# Editing a nanobody against a Halorubrum protein

The starting design was a 121-residue nanobody (VHH), and it could not be placed on its target with any confidence. That target was a halobacterial output domain-containing protein from Halorubrum, possibly a single domain of it.

Target sequence: MTDDHLVSRRYDWNDVAPVVGVVEALSDADGTDPDAVPTLAETVDPEALNELCASASTRDPVTVSFAHAGYDVTVRSDGFVGVDTA

Starting nanobody: QVQLVESGGGLVQPGGSLRLSCAASGFTFDKLWMYWVRQPPGKGLEWVSGISHDGTVKIYADSVEGRFTIIRDNDKKMVYLQMTSLKTEDTAVYYCAKGEFSIYVEDLDYEGQGTQVTVSS

Predicted complex (target, then binder):
């Protein structure tokens, strides 16, 4: 068994902004509309998250971890988003 | 005067654990991101991990993700690096650094003498 995430999604950061991917994954985990997900800017700078995932093409991969809306969120610059209960 | 004082390094066998500490003074600690960077023998500095000013966002290089945990205590002006499952490749002098958000080692300010971690059987 590989991941114990409540929700696991994989994106191409060239096609999907990381902010959008995280909101979608949180929406799936909570069973709510994406519009009902609390604003990520309250927790993590969306521009910084986008920059991290974009810059990974020129640097070693990185993993970002934070808590949002009662969930633990993991974002990898290689496309992975994981959501777990906090 | 800005000071970053690293401690907690040592000699450990592969698979072992260490906890590094960084005591900070001389700047507004809770307004900056804090980082660990390391210098392996005969090599340049390597970015390892970062933590946001309030501790809510943590970032790790892929090579240490899942093994290292960065922690900060703004009341005590301390940064820690909890290292587990250490590998010989983790052998380096570890430095605490500060700055605005960056994953580029050249953007970070490091002032301390560092602390030596040696992972050897």
């Amino acid at each position: 068994m590989t991941d114990d995430h409540l929700v696991s999604r994989r994106y191409d950061w060239n096609d999907v902004a990381p902010v959008v991917g995280v909101v979608e994954a949180l929406s799936d985990a909570d069973g709510t509309d994406p519009d009902a997900v609390p604003t990520l800017a309250e927790t993590v700078d969306p521009e910084a998250l986008n920059e991290l995932c974009a810059s990974a093409s020129t640097r070693d991969p990185v993993t970002v971890s934070f808590a949002h809306a009662g969930y633990d969120v993991t974002v990898r610059s290689d496309g992975f988003v994981g959501v777990d209960t906090a | 005067q800005v000071q970053l004082v690293e401690s907690g390094g040592g000699l450990v066998q592969p698979g072992g654990s260490l906890r590094l500490s960084c005591a900070a003074s001389g700047f507004t600690f809770d307004k900056l991101w804090m980082y660990w960077v390391r210098q392996p023998p005969g090599k340049g500095l390597e970015w390892v991990s970062g933590i946001s000013h309030d501790g809510t966002v943590k970032i790790y290089a892929d090579s240490v993700e899942g093994r290292f945990t960065i922690i900060r205590d703004n009341d005590k002006k301390m940064v820690y690096l909890q290292m587990t499952s250490l590998k010989t490749e983790d052998t380096a002098v570890y430095y605490c650094a500060k700055g605005e958000f960056s994953i580029y080692v050249e953007d970070l300010d490091y002032e301390g003498q560092g602390t030596q971690v040696t992972v050897s059987s």

All structures and binding effects here were computed rather than measured, so they may be mistaken. Numbering is sequential along each chain, with no antibody scheme. Each candidate was compared with the parent, the best design up to that point, and edits always refer to the binder.

## I103T+Y104E

My guess from the prediction was that I103T+Y104E left binding about unchanged. It put polar side chains into CDR3, the third binding loop, but neither design had a reliable pose to interpret. The parent stayed.

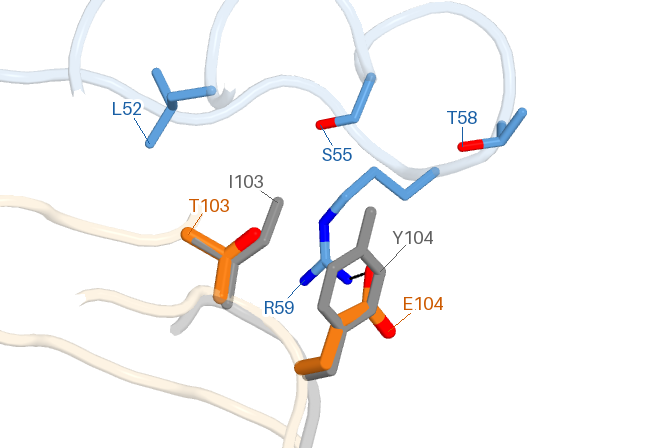
I103T+Y104E, with old side chains gray, new ones orange, and target L52, S55, T58 and R59 blue. Throughout, dashed lines are the polar contacts of just the one model drawn; a bond that most other predictions lack is treated as absent in the text.

## I59H

I59H left the nanobody a weaker predicted binder. A polar ring replaced a hydrocarbon side chain in the strand following CDR2. With both placements uncertain, contacts could not explain the loss, and the edit was dropped.

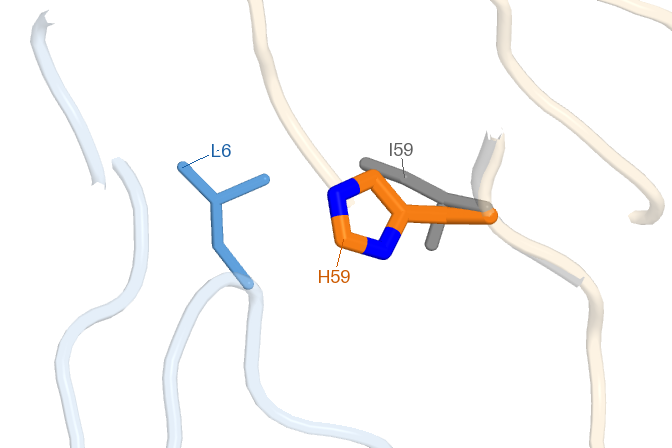
I59H near target L6, with the old binder laid onto the new pose.

## Y104S

The Y104S variant's predicted affinity rose above the parent's. A confident pose appeared, in which binder S104 only grazed target R59. Serine contributed so little contact that the likely benefit was removing a bulky ring.

In this pose, binder K58 formed a backbone hydrogen bond with target strand residue S65, while binder F101 and I103 lay against the target's helix at L52. Y104S was carried forward.

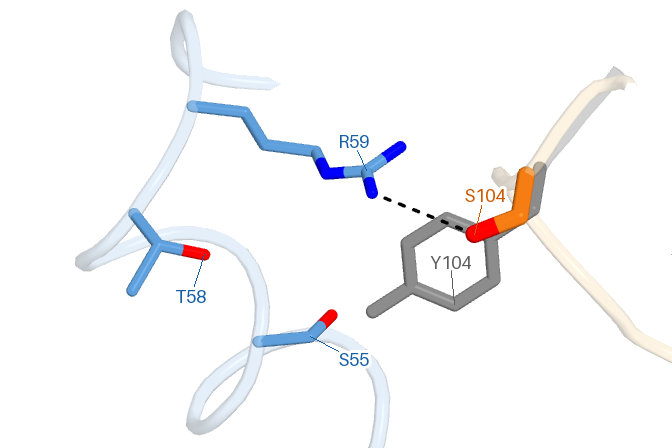
Y104S beside target S55, T58 and R59.

## K58I+S104Y

Owing to K58I+S104Y, the modelled complex weakened. The parent's backbone bond from position 58 to target S65 and light touch from 104 on target R59 gave way to an uncertain placement. Restoring tyrosine plausibly undid the previous gain, although isoleucine may also have hurt. Neither edit was kept.

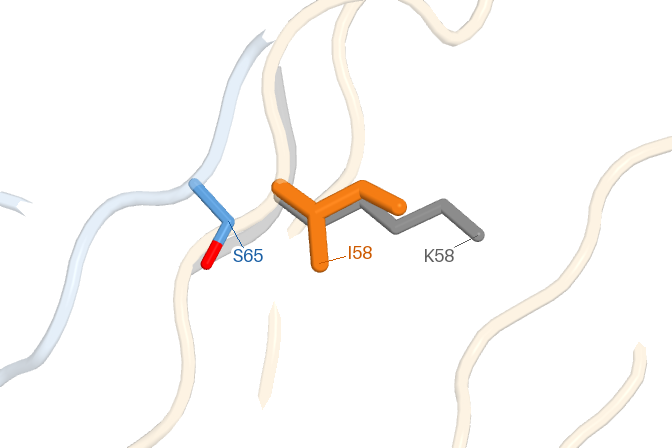
K58I beside target S65.

## K58N+I103V

Introduced into the binder, K58N+I103V compromised the predicted affinity. In the parent, I103 rested on target L52 and R59 and made a backbone hydrogen bond to R59, while K58 paired with target S65. The candidate had no dependable pose and was discarded. Valine's shorter reach or asparagine's poorer fit to a strand could have been responsible.

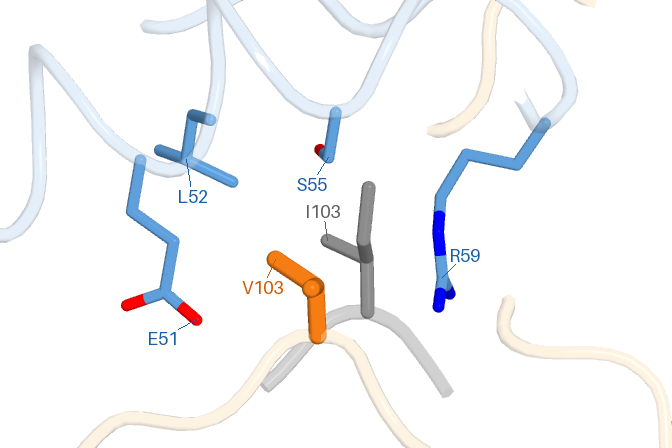
I103V among target E51, L52, S55 and R59.

## V57Q+K58D

The verdict on V57Q+K58D was much weaker predicted binding. Binder V57 had leaned on target V44, beside the backbone bond between binder K58 and target S65, and this arrangement was no longer resolved. Glutamine suits a greasy neighbor poorly and aspartate disfavors strands, so either could have contributed. The parent stayed.

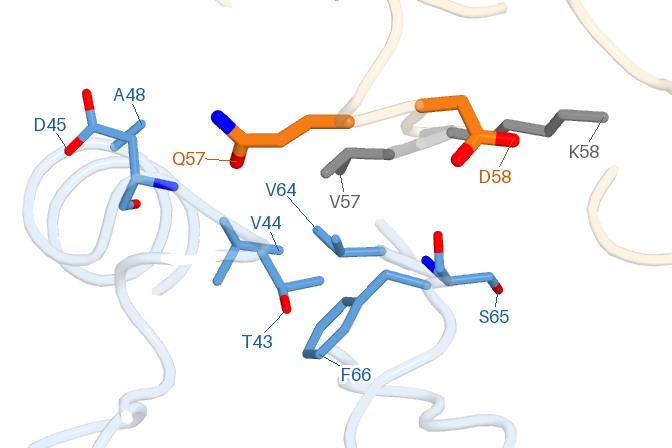
V57Q+K58D with target T43, V44, D45, A48, V64, S65 and F66.

## F101Y

My reading of the prediction was that F101Y weakened binding. Binder F101 had covered target helix residues A48 and L52, whereas the tyrosine variant could not be placed reliably. Only a hydroxyl had been added, suggesting that this nonpolar patch tolerated extra polarity or length poorly. The edit was dropped.

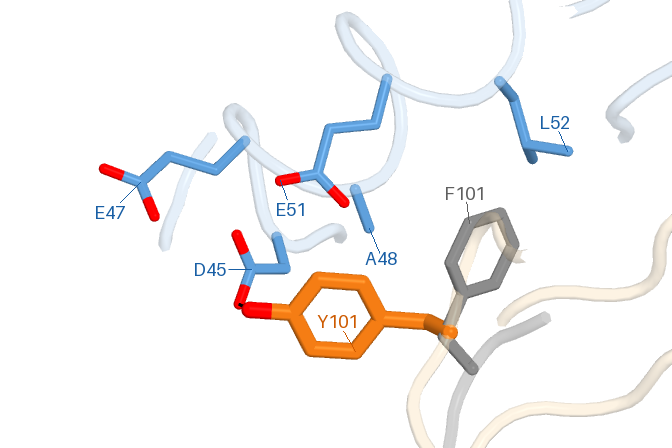
F101Y with target D45, E47, A48, E51 and L52.

## K58R+F101M

K58R+F101M left the nanobody a stronger predicted binder. R58 retained the backbone bond to target S65, and M101 sat against target A48 and L52 as phenylalanine had. Flexible methionine may have fitted the helix better, but the unchanged partners did not explain the gain, and neither edit was tested alone. Both entered the parent.

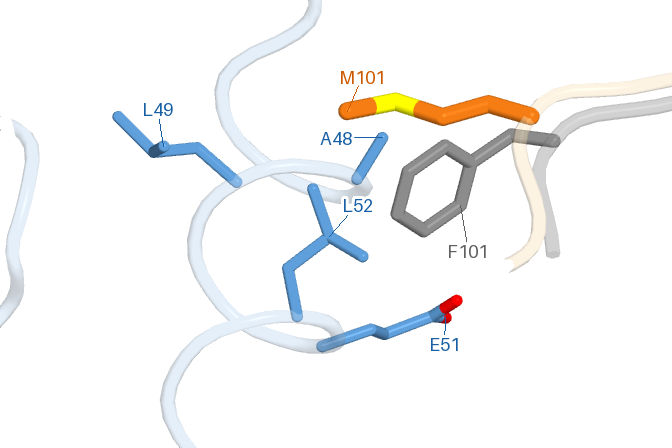
F101M against target A48, L49, E51 and L52.

## I103S

The I103S variant's predicted affinity sank below the parent's. Isoleucine had nestled against target L52, R59 and V62, with a backbone hydrogen bond to R59. Serine merely brushed target L52, S55 and V62, and the bond was gone. New packing between binder W47 and target V62 apparently could not make up for the lost hydrophobic bulk, so I103 stayed.

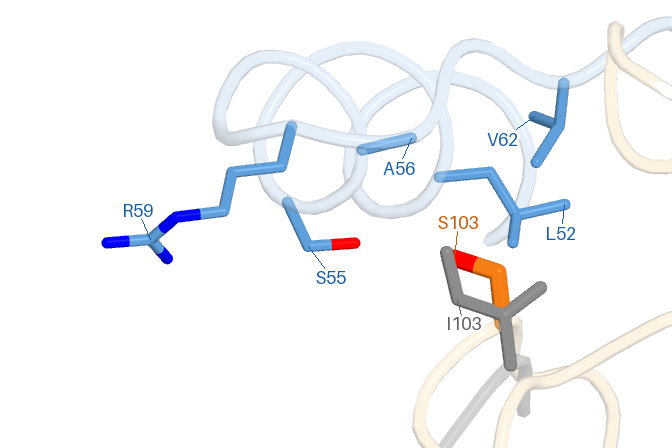
I103S with target L52, S55, A56, R59 and V62.

## T56I+V105P

With T56I+V105P, the modelled complex stayed about as stable as before. In CDR2, binder residue 56 skimmed target T43, S65, F66 and A67 with either side chain. In CDR3, proline lightly met target R59, where valine had lacked a steady partner. The interface changed little, and the pair was not adopted.

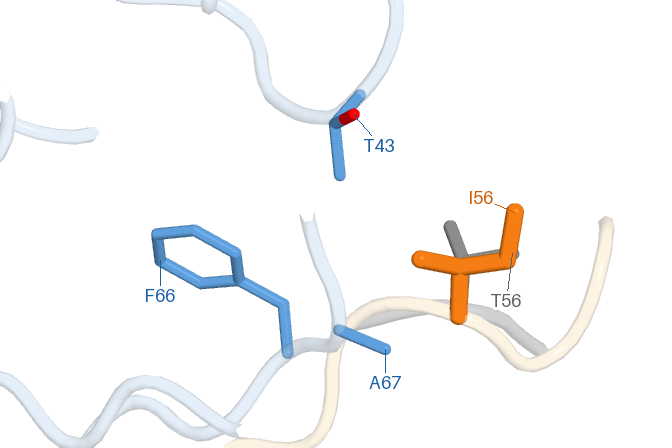
T56I near target T43, F66 and A67.

## I59Q

Introduced into the binder, I59Q severely compromised the predicted affinity. Isoleucine had lain against target strand residues V62 and V64, and with glutamine the pose became uncertain. Two valine side chains offer an amide no hydrogen-bonding partner, so burying one there was probably costly. The edit was rejected.

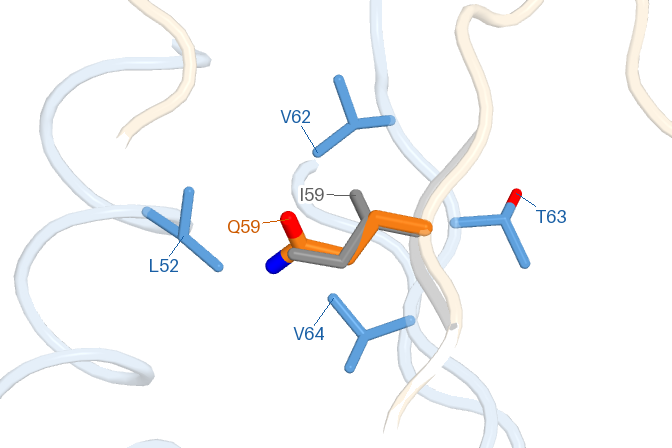
I59Q with target L52, V62, T63 and V64, the variant laid onto the parent's pose.

## I59Y

For I59Y, the prediction was far weaker binding. Isoleucine's fit against target V62 and V64 again gave way to an unreliable placement, and the parent stayed. Together with histidine and glutamine, tyrosine suggested that this position needed a compact, nonpolar side chain.

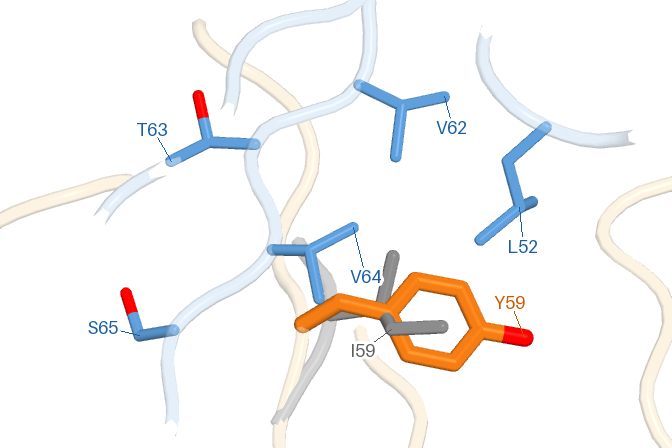
I59Y with target L52, V62, T63, V64 and S65.

## V57F+I103G

My guess from the modelling was that V57F+I103G greatly weakened binding. In the parent, V57 pressed on target V44 and F66, and I103 on target L52, R59 and V62. The candidate found no convincing pose and was discarded. Glycine removed a side chain that I103S had already suggested was important, so the ring at 57 could not be judged separately.

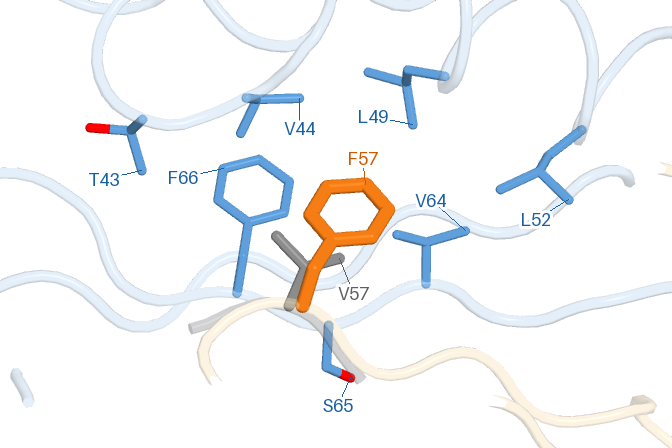
V57F among target T43, V44, L49, L52, V64, S65 and F66.

## T56I

T56I alone left the nanobody a stronger predicted binder. Its glancing contacts with target T43, S65, F66 and A67 persisted and offered no clear explanation. Isoleucine keeps threonine's branching without its hydroxyl, which may have suited this edge of the interface.

T56I+V105P had been neutral on this same parent, implying that the proline had offset the benefit. T56I was carried forward.

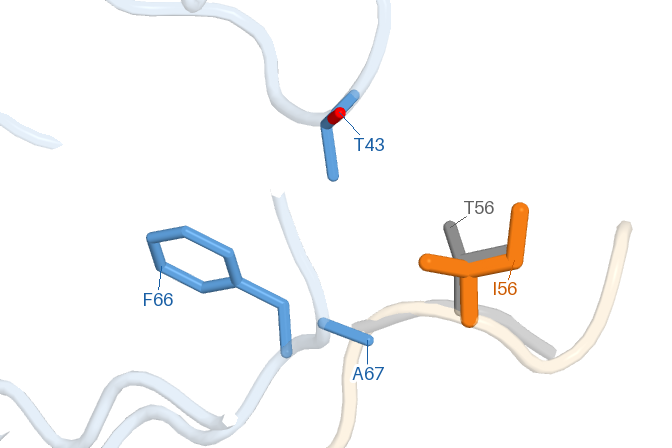
T56I beside target T43, F66 and A67.

## D30S+D54N

The D30S+D54N variant's predicted affinity stayed roughly level with the parent's. The edits removed a negative charge each from CDR1 and CDR2, but neither position had a lasting target partner before or after, which probably explained the indifference. The parent stayed.

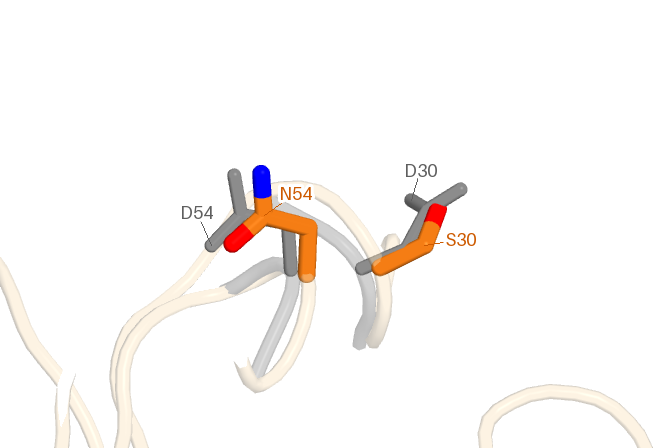
D30S+D54N, with no target residue near enough to be drawn.

## I56N+M101Y

Owing to I56N+M101Y, the modelled complex weakened. Binder N56 exchanged light contacts for a hydrogen bond to the backbone of target A67. Y101 still covered target A48 and L52, but binder I103 lost its packing against target V62.

A new hydrogen bond need not be a net gain, since both partners must first give up water. Tyrosine at 101 had also hurt before, although the two effects could not be separated here. Both edits were dropped.

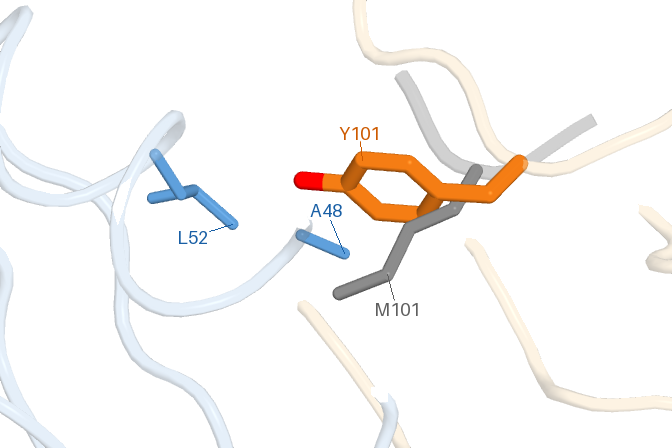
M101Y against target A48 and L52.

## S104G

Introduced into the binder, S104G lowered the expected affinity. Both residues only grazed target R59, so contacts did not account for the loss. Glycine may have made CDR3 more flexible and costlier to order on binding. Serine, which had now outperformed a larger and a smaller residue, stayed.

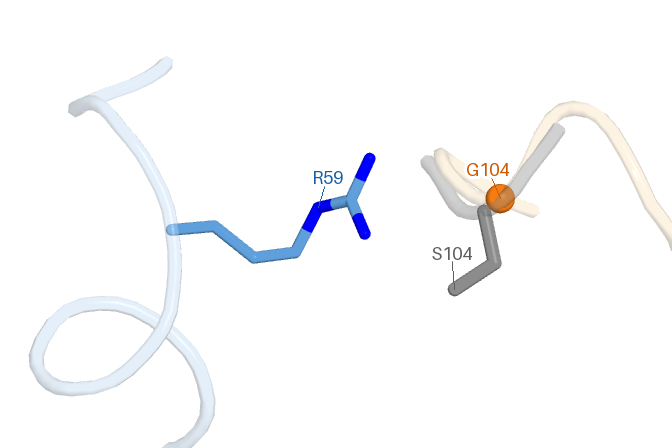
S104G beside target R59.

## I56V+I103K

The I56V+I103K variant was predicted to bind far worse. The light contacts of binder I56, and the hold of binder I103 on target L52, R59 and V62, gave way to an uncertain pose. Lysine was the likelier cause, since it brought a positive charge to a largely nonpolar site beside an arginine, but it was not tested alone. Neither edit was kept.

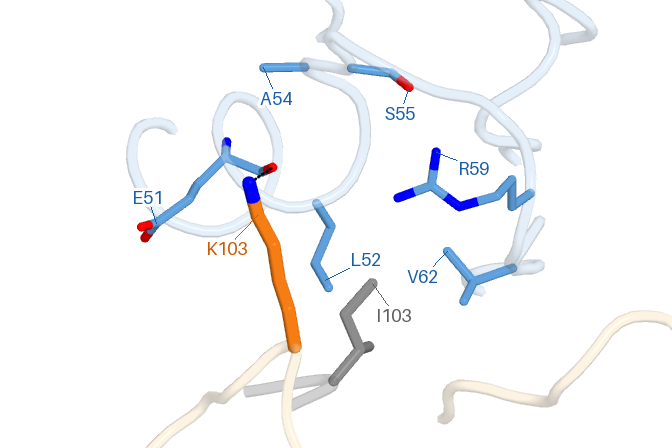
I103K among target E51, L52, A54, S55, R59 and V62.

## V57M+I59V

My reading of the prediction was that V57M+I59V greatly strengthened binding. Binder M57 kept target V44 and traded target F66 for helix residues A48 and L49. Binder V59 kept target V62 and V64 and added L52, while binder I103 gained target S55 and lost V62.

Lengthening one nonpolar side chain while shortening the other may have seated the strand closer to the target's helix, though neither edit could be credited separately. Both were kept.

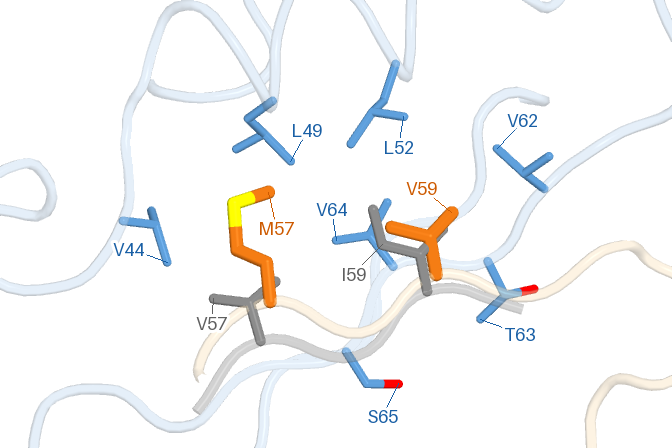
V57M+I59V with target V44, L49, L52, V62, T63, V64 and S65.

## The resulting design

The best design carried T56I+V57M+K58R+I59V+F101M+Y104S. It had a confidently modelled interface and was predicted to bind far better than the start.

Final nanobody: QVQLVESGGGLVQPGGSLRLSCAASGFTFDKLWMYWVRQPPGKGLEWVSGISHDGIMRVYADSVEGRFTIIRDNDKKMVYLQMTSLKTEDTAVYYCAKGEMSISVEDLDYEGQGTQVTVSS

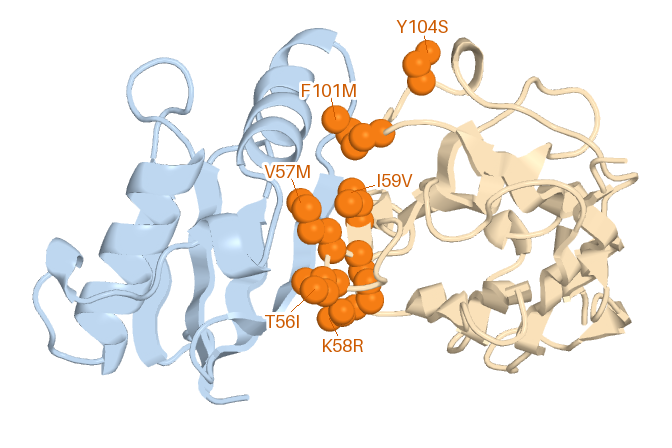
The whole final complex, with the target pale blue, the binder pale orange, and side chains that differ from the start as orange spheres.

## What this target wants from a binder

The predictions favored a binder that paired its backbone with the target's strand. Binder R58, Y60 and D62 made backbone hydrogen bonds with target S65, T63 and P61, respectively. Binder D62 also formed a salt bridge with target R76, and binder E65 rested on target T63.

Beside that pairing, they favored nonpolar side chains: methionine at 57 against target V44, A48 and L49, compact valine at 59 against target L52, V62 and V64, methionine at 101 over target A48, E51 and L52, and isoleucine at 103 against target S55 and R59. At the rim, isoleucine at 56 and serine at 104 did best.

They disfavored polar or aromatic residues at 59, tyrosine at 101, serine at 103, and tyrosine or glycine at 104. Glutamine or phenylalanine at 57, aspartate at 58, and glycine or lysine at 103 appeared only in pairs that fared far worse, so they remained suspects without individual proof.